# Reading a nanobody interface with a WYL domain-containing protein

The target, from a WYL domain-containing protein: MWDRELTSRLRAELPRWRWKSRLTHRGGTIDGETQKQNIHIEIEYARGHWFLNAYGLFGRRQPQWELTVEDARFTDFDEMVTTILAECK

The starting binder, a 121-residue nanobody: QVQLVESGGGLVQAGGSLRLSCAASGYTFSIVIMGWFRQAPGKEREGVAAMAWRYGTALYADSVKGRFTISRDKGKNTVYLQMDSLKPEDTATYYCAAAARIGGKISPNHWGQGTQVTVSS

A model of the two together, with the target as the first chain:
């Protein structure tokens, strides 16, 4: 299912990040962190659509709790993965 | 617009406990994150704990992990901070904060008045 594939992709492509996933096939959360930053990701899946929110919690120099992706909608799984990977750079 | 009202601060001995509360009113449907910051004299304000509102996910600063617990009563739009095993370095003014949706990137944009927590040794 897409939920397990996403988690596997994040671990493979971002091995320095520690990932904690609480996803099901209907959605849920993923939390990731390094020494310098973290990200909280919320995903909902319904009828071929993914809805994504992502929060940058500890910025490089700036305020915590920054919502960097707000209610982004995807019909292409790989596009959603690419968006998440971009927020982790 | 969101209003935040906090309570529960005070003076406590090291090793003791306190529980802070913060109730939100107004356009509360827009809240994405509620939680707590603190600021000690001469220091920058720092995040302590956050509740990501949709899924109820709790997030903590490293300095408080295992000692502080954030929880919520969703029906009352209220967040709580249970502070256990308090240390003198936890002494600070604690601020409730909320990040509400206004489009684009969001950071904390609503703040409570602050409540003093003082931990004596």
């Amino acid at each position: 299912m897409w939920d397990r594939e996403l988690t596997s992709r994040l671990r493979a492509e971002l091995p320095r990040w520690r990932w904690k996933s609480r996803l099901t096939h209907r959605g849920g959360t993923i939390d990731g962190e390094t020494q310098k930053q973290n990200i909280h990701i919320e995903i909902e899946y319904a009828r071929g659509h993914w809805f994504l929110n992502a929060y940058g919690l500890f910025g490089r120099r700036q305020p915590q709790w920054e919502l960097t992706v707000e209610d982004a909608r995807f019909t292409d799984f790989d596009e959603m993965v690419t968006t998440i990977l971009a927020e982790c750079k | 617009q969101v209003q935040l009202v906090e309570s529960g601060g005070g003076l406590v001995q090291a090793g003791g406990s306190l529980r802070l509360s913060c109730a939100a009113s107004g356009y509360t449907f827009s809240i994405v994150i509620m939680g707590w910051f603190r600021q000690a004299p001469g220091k920058e304000r720092e995040g302590v704990a956050a509740m990501a509102w949709r899924y109820g996910t709790a997030l903590y600063a490293d300095s408080v992990k295992g000692r502080f617990t954030i929880s919520r009563d969703k029906g009352k739009n209220t967040v709580y901070l249970q502070m256990d095993s308090l240390k003198p370095e936890d002494t600070a003014t604690y601020y409730c904060a909320a990040a509400a949706r206004i489009g684009g990137k969001i950071s904390p944009n609503h703040w409570g008045q602050g409540t003093q927590v003082t931990v004596s040794s």

Numbering runs sequentially along each chain, not by an antibody scheme. The site spans several target strands and their loops. Target W65 is surrounded by binder I33, F37, A50, A97 and P108. The binder's CDR2 covers target H40, E42 and E44, while CDR3 reaches target L67 and E70.

All structures and binding effects here are computed predictions, not measurements. Each round mutates the best design so far, called the parent.

## Round 1: G35T

The predicted verdict on G35T is a loss. Binder G35, in CDR1, only grazes target W65, and with threonine the complex cannot be modelled reliably. A branched side chain may not fit here.

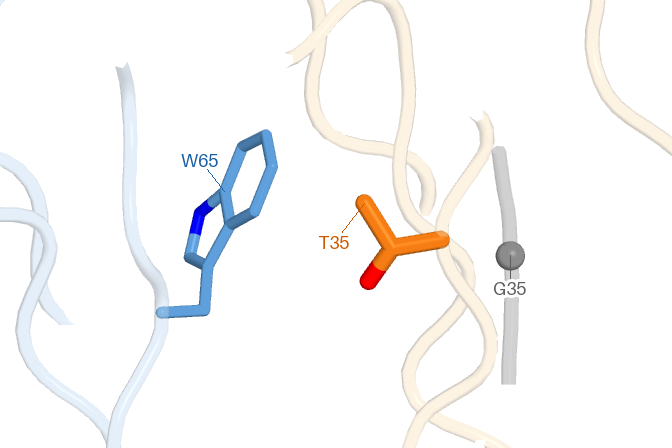
G35T beside target W65, with old side chains gray, new ones orange and target residues blue. The close-ups each come from a single predicted structure, whose polar contacts are dashed; the text follows the consensus of the predictions, so the two can differ.

## Round 2: A50Y + R101H

A50Y + R101H is predicted to worsen engagement of the target. In the parent, binder A50 rests against target W65 and binder R101 against target E70. The variant has no dependable placement. Crowding by tyrosine or the shorter, mostly neutral histidine could be responsible.

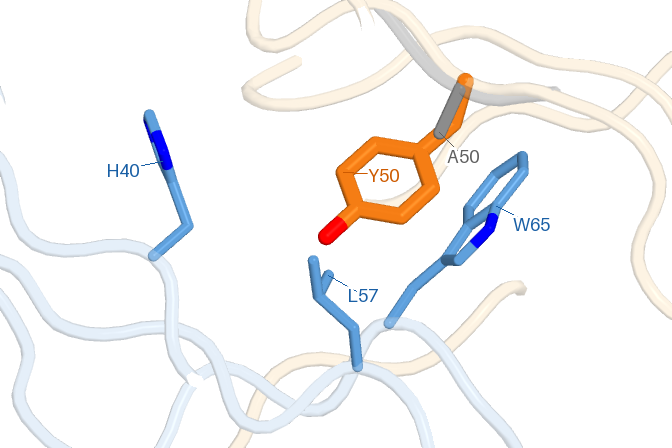
A50Y near target H40, L57 and W65, overlaid on the parent's pose.

## Round 3: G35Y + Y55R

Set against the parent, G35Y + Y55R is a weaker predicted binder. It adds bulk beside target W65 and removes the CDR2 ring that lies on target G28, T29 and E42 and hydrogen-bonds to the I43 backbone. No clear binding mode emerges, and either mutation might explain that.

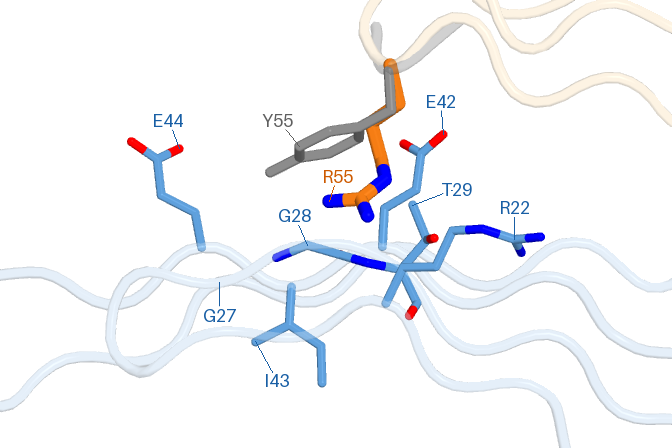
Y55R near target R22, T29, E42 and E44, overlaid on the parent's pose.

## Round 4: I33L + L59H

With I33L + L59H, predicted binding improves. Binder L33 keeps isoleucine's contacts with target Y55 and W65 and adds L57. Binder H59 keeps leucine's packing on target H40 and L57, adds F58, and hydrogen-bonds to D31 and H40. Histidine plausibly suits this partly polar, partly greasy patch, though the credit cannot be divided.

Elsewhere, binder R101 gains a hydrogen bond to target N53, while backbone bonds to target Q64 and L67 disappear. This variant becomes the parent.

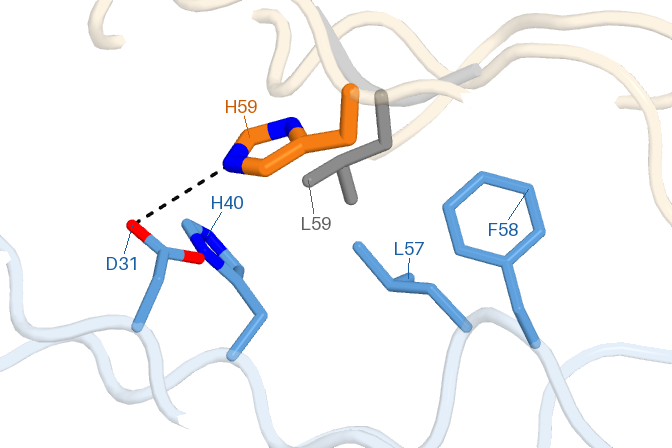
L59H among target D31, H40, L57 and F58.

## Round 5: K105Y + I106G

The K105Y + I106G variant shows poorer predicted binding. In CDR3, K105 sits loosely by target E70 and I106 leans on target L67. The variant's position is uncertain, perhaps because it gives up both a complementary charge and a hydrophobic contact.

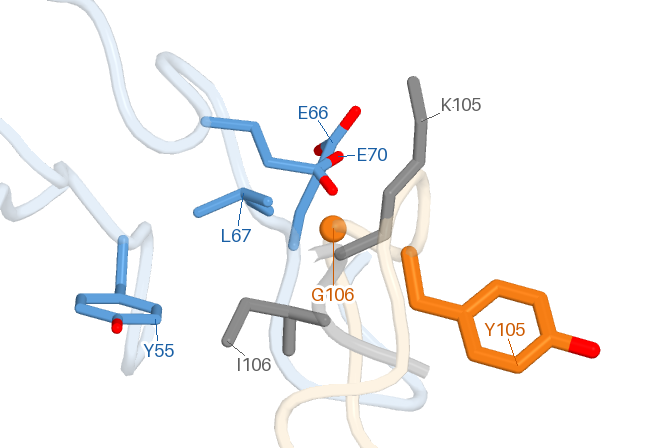
K105Y + I106G near target Y55, E66, L67 and E70, overlaid on the parent's pose.

## Round 6: A99K + N109I

For A99K + N109I, the computed verdict is a large gain. Both CDR3 positions still touch target W65, although 109 loses target Q64. Binder R101 trades its bond to target N53 for a salt bridge with D71. Lysine's long chain may cover the tryptophan better than alanine, but this round cannot separate the mutations. Both are carried forward.

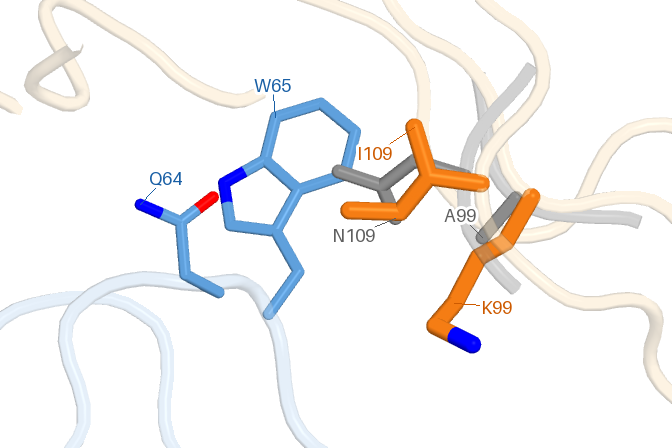
A99K + N109I beside target Q64 and W65.

## Round 7: K99Y + R101N

The predicted outcome of K99Y + R101N is a large loss. Binder Y99 still meets target W65, but the short, neutral N101 cannot keep the salt bridge to target D71. Binder H59 also loses its bond to target H40. Removing positive charge near an acidic loop is a plausible cause.

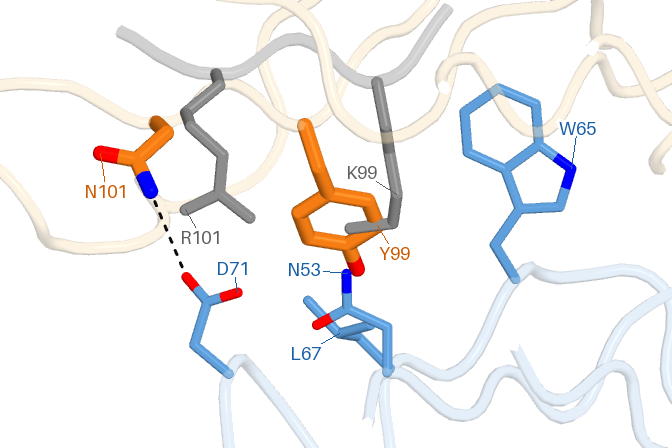
K99Y + R101N with target N53, W65, L67 and D71.

## Round 8: T57W

T57W is expected to bind far more weakly than the parent. Binder T57 only brushes target R22, T29 and H40, whereas tryptophan hydrogen-bonds to D31 and H40. However, binder A52 and H59 both lose hold of target H40. The large ring seems to displace neighbours that served better.

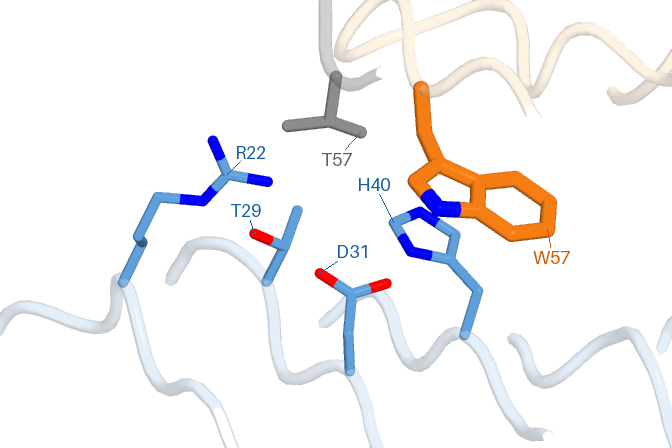
T57W near target R22, T29, D31 and H40.

## Round 9: H59F

With H59F, modelled binding deteriorates sharply. Phenylalanine preserves the packing on target H40, L57 and F58 but cannot hydrogen-bond to D31 or H40. A salt bridge from binder K65 to target E33 also goes. This single mutation suggests that histidine's polar nitrogens matter beyond its ring shape.

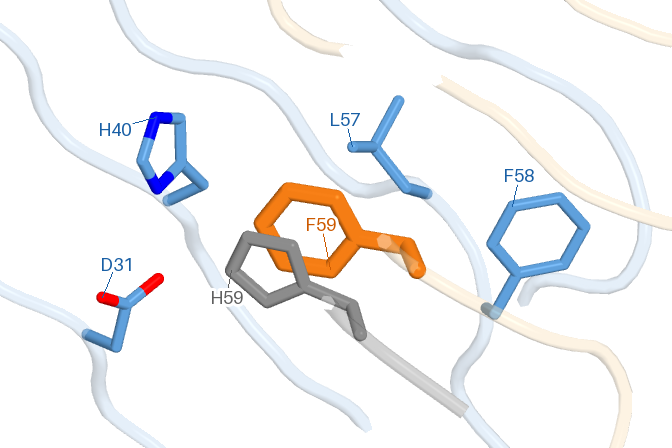
H59F among target D31, H40, L57 and F58.

## Round 10: A58P + H59L

A58P + H59L shows much poorer predicted binding. Binder position 58 makes no lasting target contact as either residue. Leucine at 59, like phenylalanine, keeps the packing and forfeits the hydrogen bonds. That fits a need for polarity, though proline could also strain CDR2.

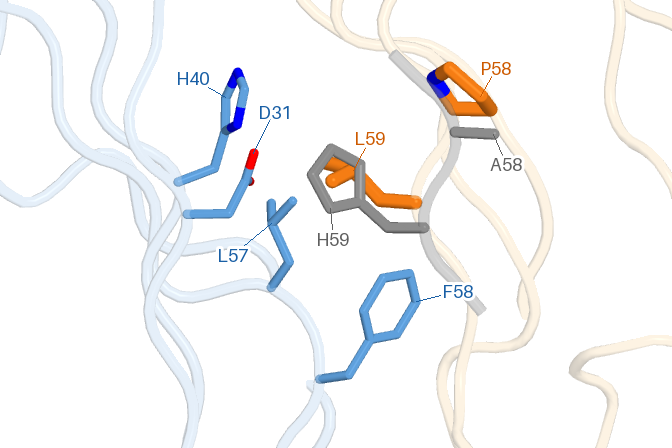
A58P + H59L with target D31, H40, L57 and F58.

## Round 11: Y55F + R101N

The modelled verdict on Y55F + R101N is a large loss. Without its hydroxyl, the binder's ring keeps target E42 but leaves G28 and T29. The salt bridges from binder R101 to target D71 and binder K65 to target E33 both vanish. R101N again accompanies a steep drop, but it has not been tested alone.

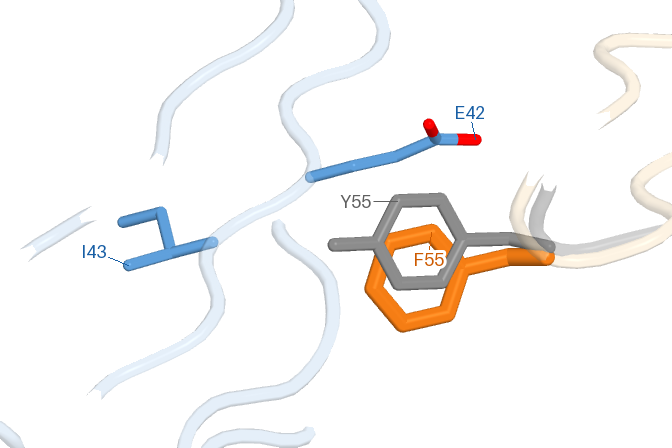
Y55F near target E42 and I43, with the parent overlaid on the new pose.

## Round 12: R54D + Y55F

R54D + Y55F is predicted to impair engagement severely. This time binder F55 retains target G28, T29 and E42. Binder D54, however, loses arginine's salt bridge to target E44 and would tend to repel it. Charge reversal is the more visible explanation, although the missing hydroxyl may contribute.

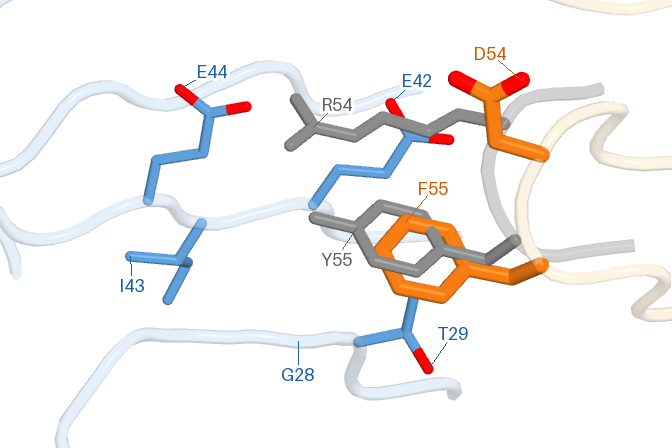
R54D + Y55F with target G28, T29, E42, I43 and E44.

## Round 13: I109N

Set against the parent, I109N is a stronger predicted binder. The restored asparagine exchanges packing on target W65 for a hydrogen bond to the target Q64 backbone, which isoleucine's side chain cannot make. It is carried forward.

The new parent differs from the round 4 design only by A99K, so the gain in round 6 can now be assigned to the lysine.

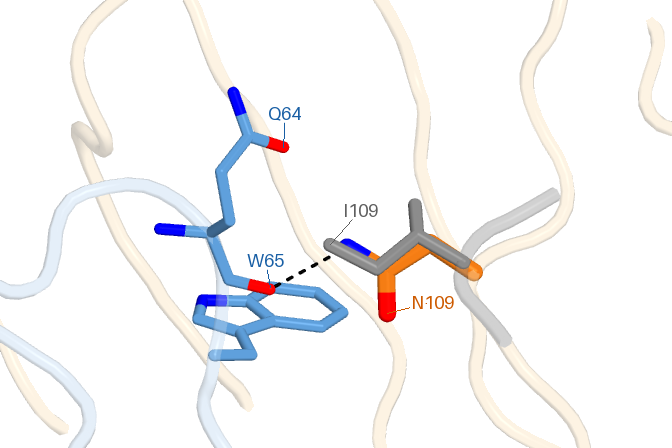
I109N beside target Q64 and W65.

## Round 14: K99R + I106L

With K99R + I106L, predicted binding falls steeply. Binder R99 adds a hydrogen bond to the target W65 backbone, L106 reaches target Y55 as well as L67, and R101 gains a salt bridge to target E70. The backbone of 106 loses its bond to E70, but the contacts do not readily explain so large a drop.

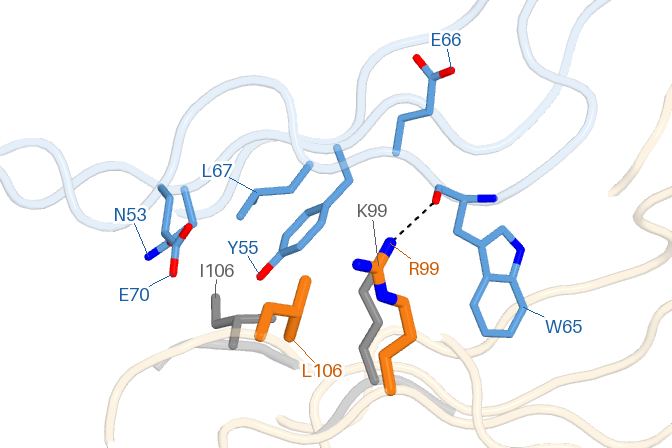
K99R + I106L with target N53, Y55, W65, E66, L67 and E70.

## Round 15: L33P + K105R

L33P + K105R shows far poorer computed binding, with no trustworthy arrangement of the complex. In the parent, binder L33 nestles against target Y55, L57 and W65, and binder K105 forms a salt bridge with target E70. Arginine keeps the charge, so the short, backbone-constraining proline is the likelier, though unproven, cause.

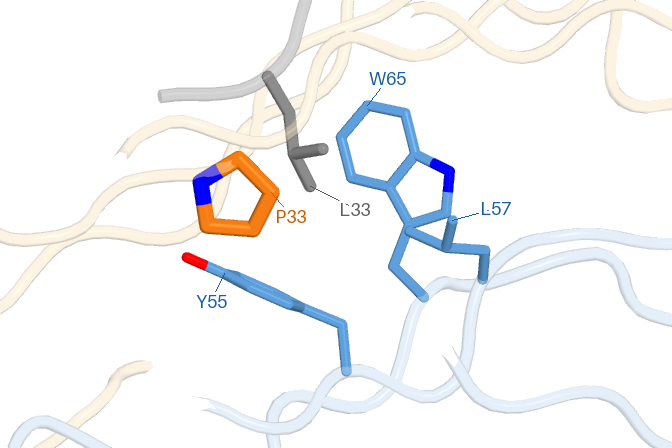
L33P beside target Y55, L57 and W65.

## Round 16: Y55R

The predicted verdict on Y55R is a large loss, and the binder finds no settled position. Arginine might seem a match for target E42, but tyrosine's flat ring apparently fits the surface over target G28, T29 and E42 better. This mutation could also account for round 3.

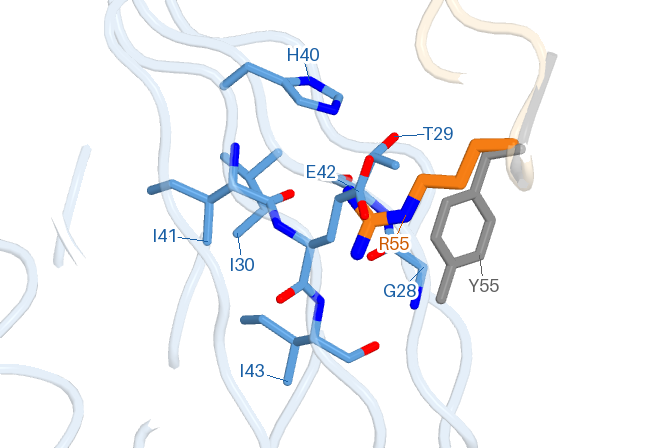
Y55R near target G28, T29, H40, E42 and I43, overlaid on the parent's pose.

## Round 17: M34Y + K105Y

M34Y + K105Y is expected to weaken engagement greatly, and its docking is unresolved. Binder M34 hardly reaches target W65 and usually points into a nanobody's core, where tyrosine could disturb the fold. K105Y removes the charge that pairs with target E70. Either could be decisive.

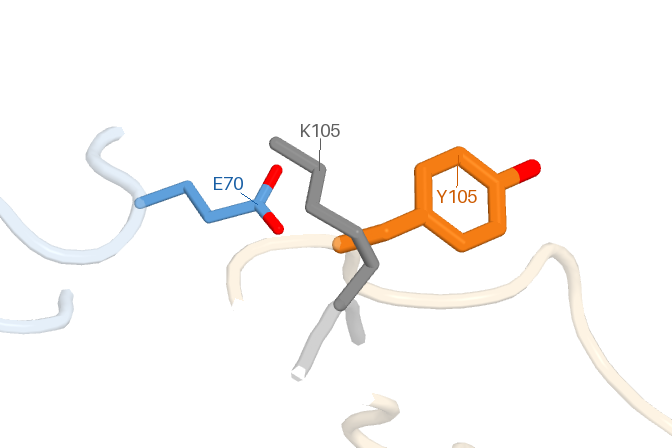
K105Y near target E70, overlaid on the parent's pose.

## Round 18: L33Y

Compared with the parent, L33Y is a far weaker predicted binder and cannot be placed with confidence. The space among target Y55, L57 and W65 accepts isoleucine or leucine, but seems too tight for a large ring with a polar tip.

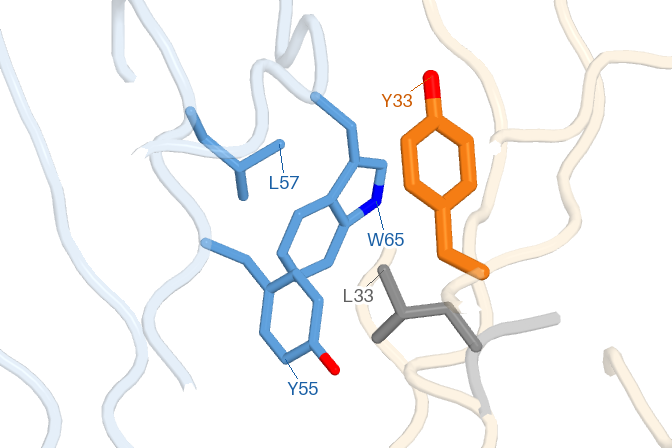
L33Y among target Y55, L57 and W65.

## The best design

The round 13 design, carrying I33L + L59H + A99K, is the best overall. Its interface is confidently modelled, and its predicted binding is far better than the starting design's.

Its sequence: QVQLVESGGGLVQAGGSLRLSCAASGYTFSIVLMGWFRQAPGKEREGVAAMAWRYGTAHYADSVKGRFTISRDKGKNTVYLQMDSLKPEDTATYYCAAKARIGGKISPNHWGQGTQVTVSS

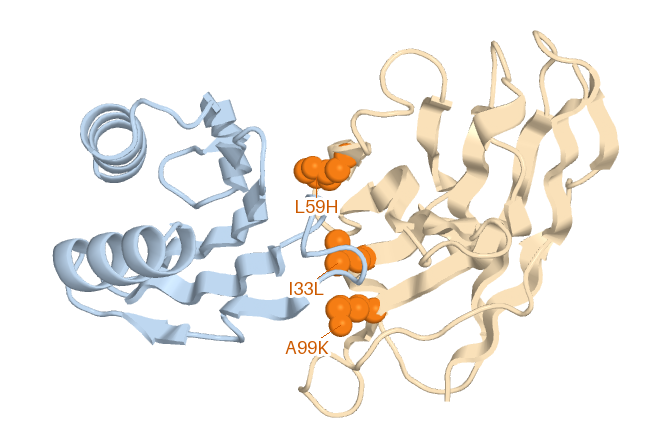
The final complex, with the target pale blue, the binder pale orange and side chains that differ from the start as orange spheres.

## What this target wants from a binder

The predictions favor close packing around target W65, supplied by binder L33, F37, A50, A97 and K99. Position 33 suits a medium aliphatic side chain, and lysine at 99 is the best-supported single gain. Nearby, binder N109 offers a polar group to the target Q64 backbone, and binder I106 covers target L67.

In CDR2, they favor tyrosine at 55, over target G28, T29 and E42, and histidine at 59, beside target H40, L57 and F58. Histidine's hydrogen bonds appear in earlier models but not the final one, so that explanation remains tentative.

Around the edge, the favored design meets acid with base: binder R54 with target E44, K65 with E33, R101 with D71 and K105 with E70. Most of this evidence comes from paired mutations.

The predictions argue against extra bulk at binder 33, 35 and 57, arginine at 55, a purely hydrophobic residue at 59 or 109, and removing those positive charges. New contacts alone do not ensure a gain, so check what each mutation costs its neighbours.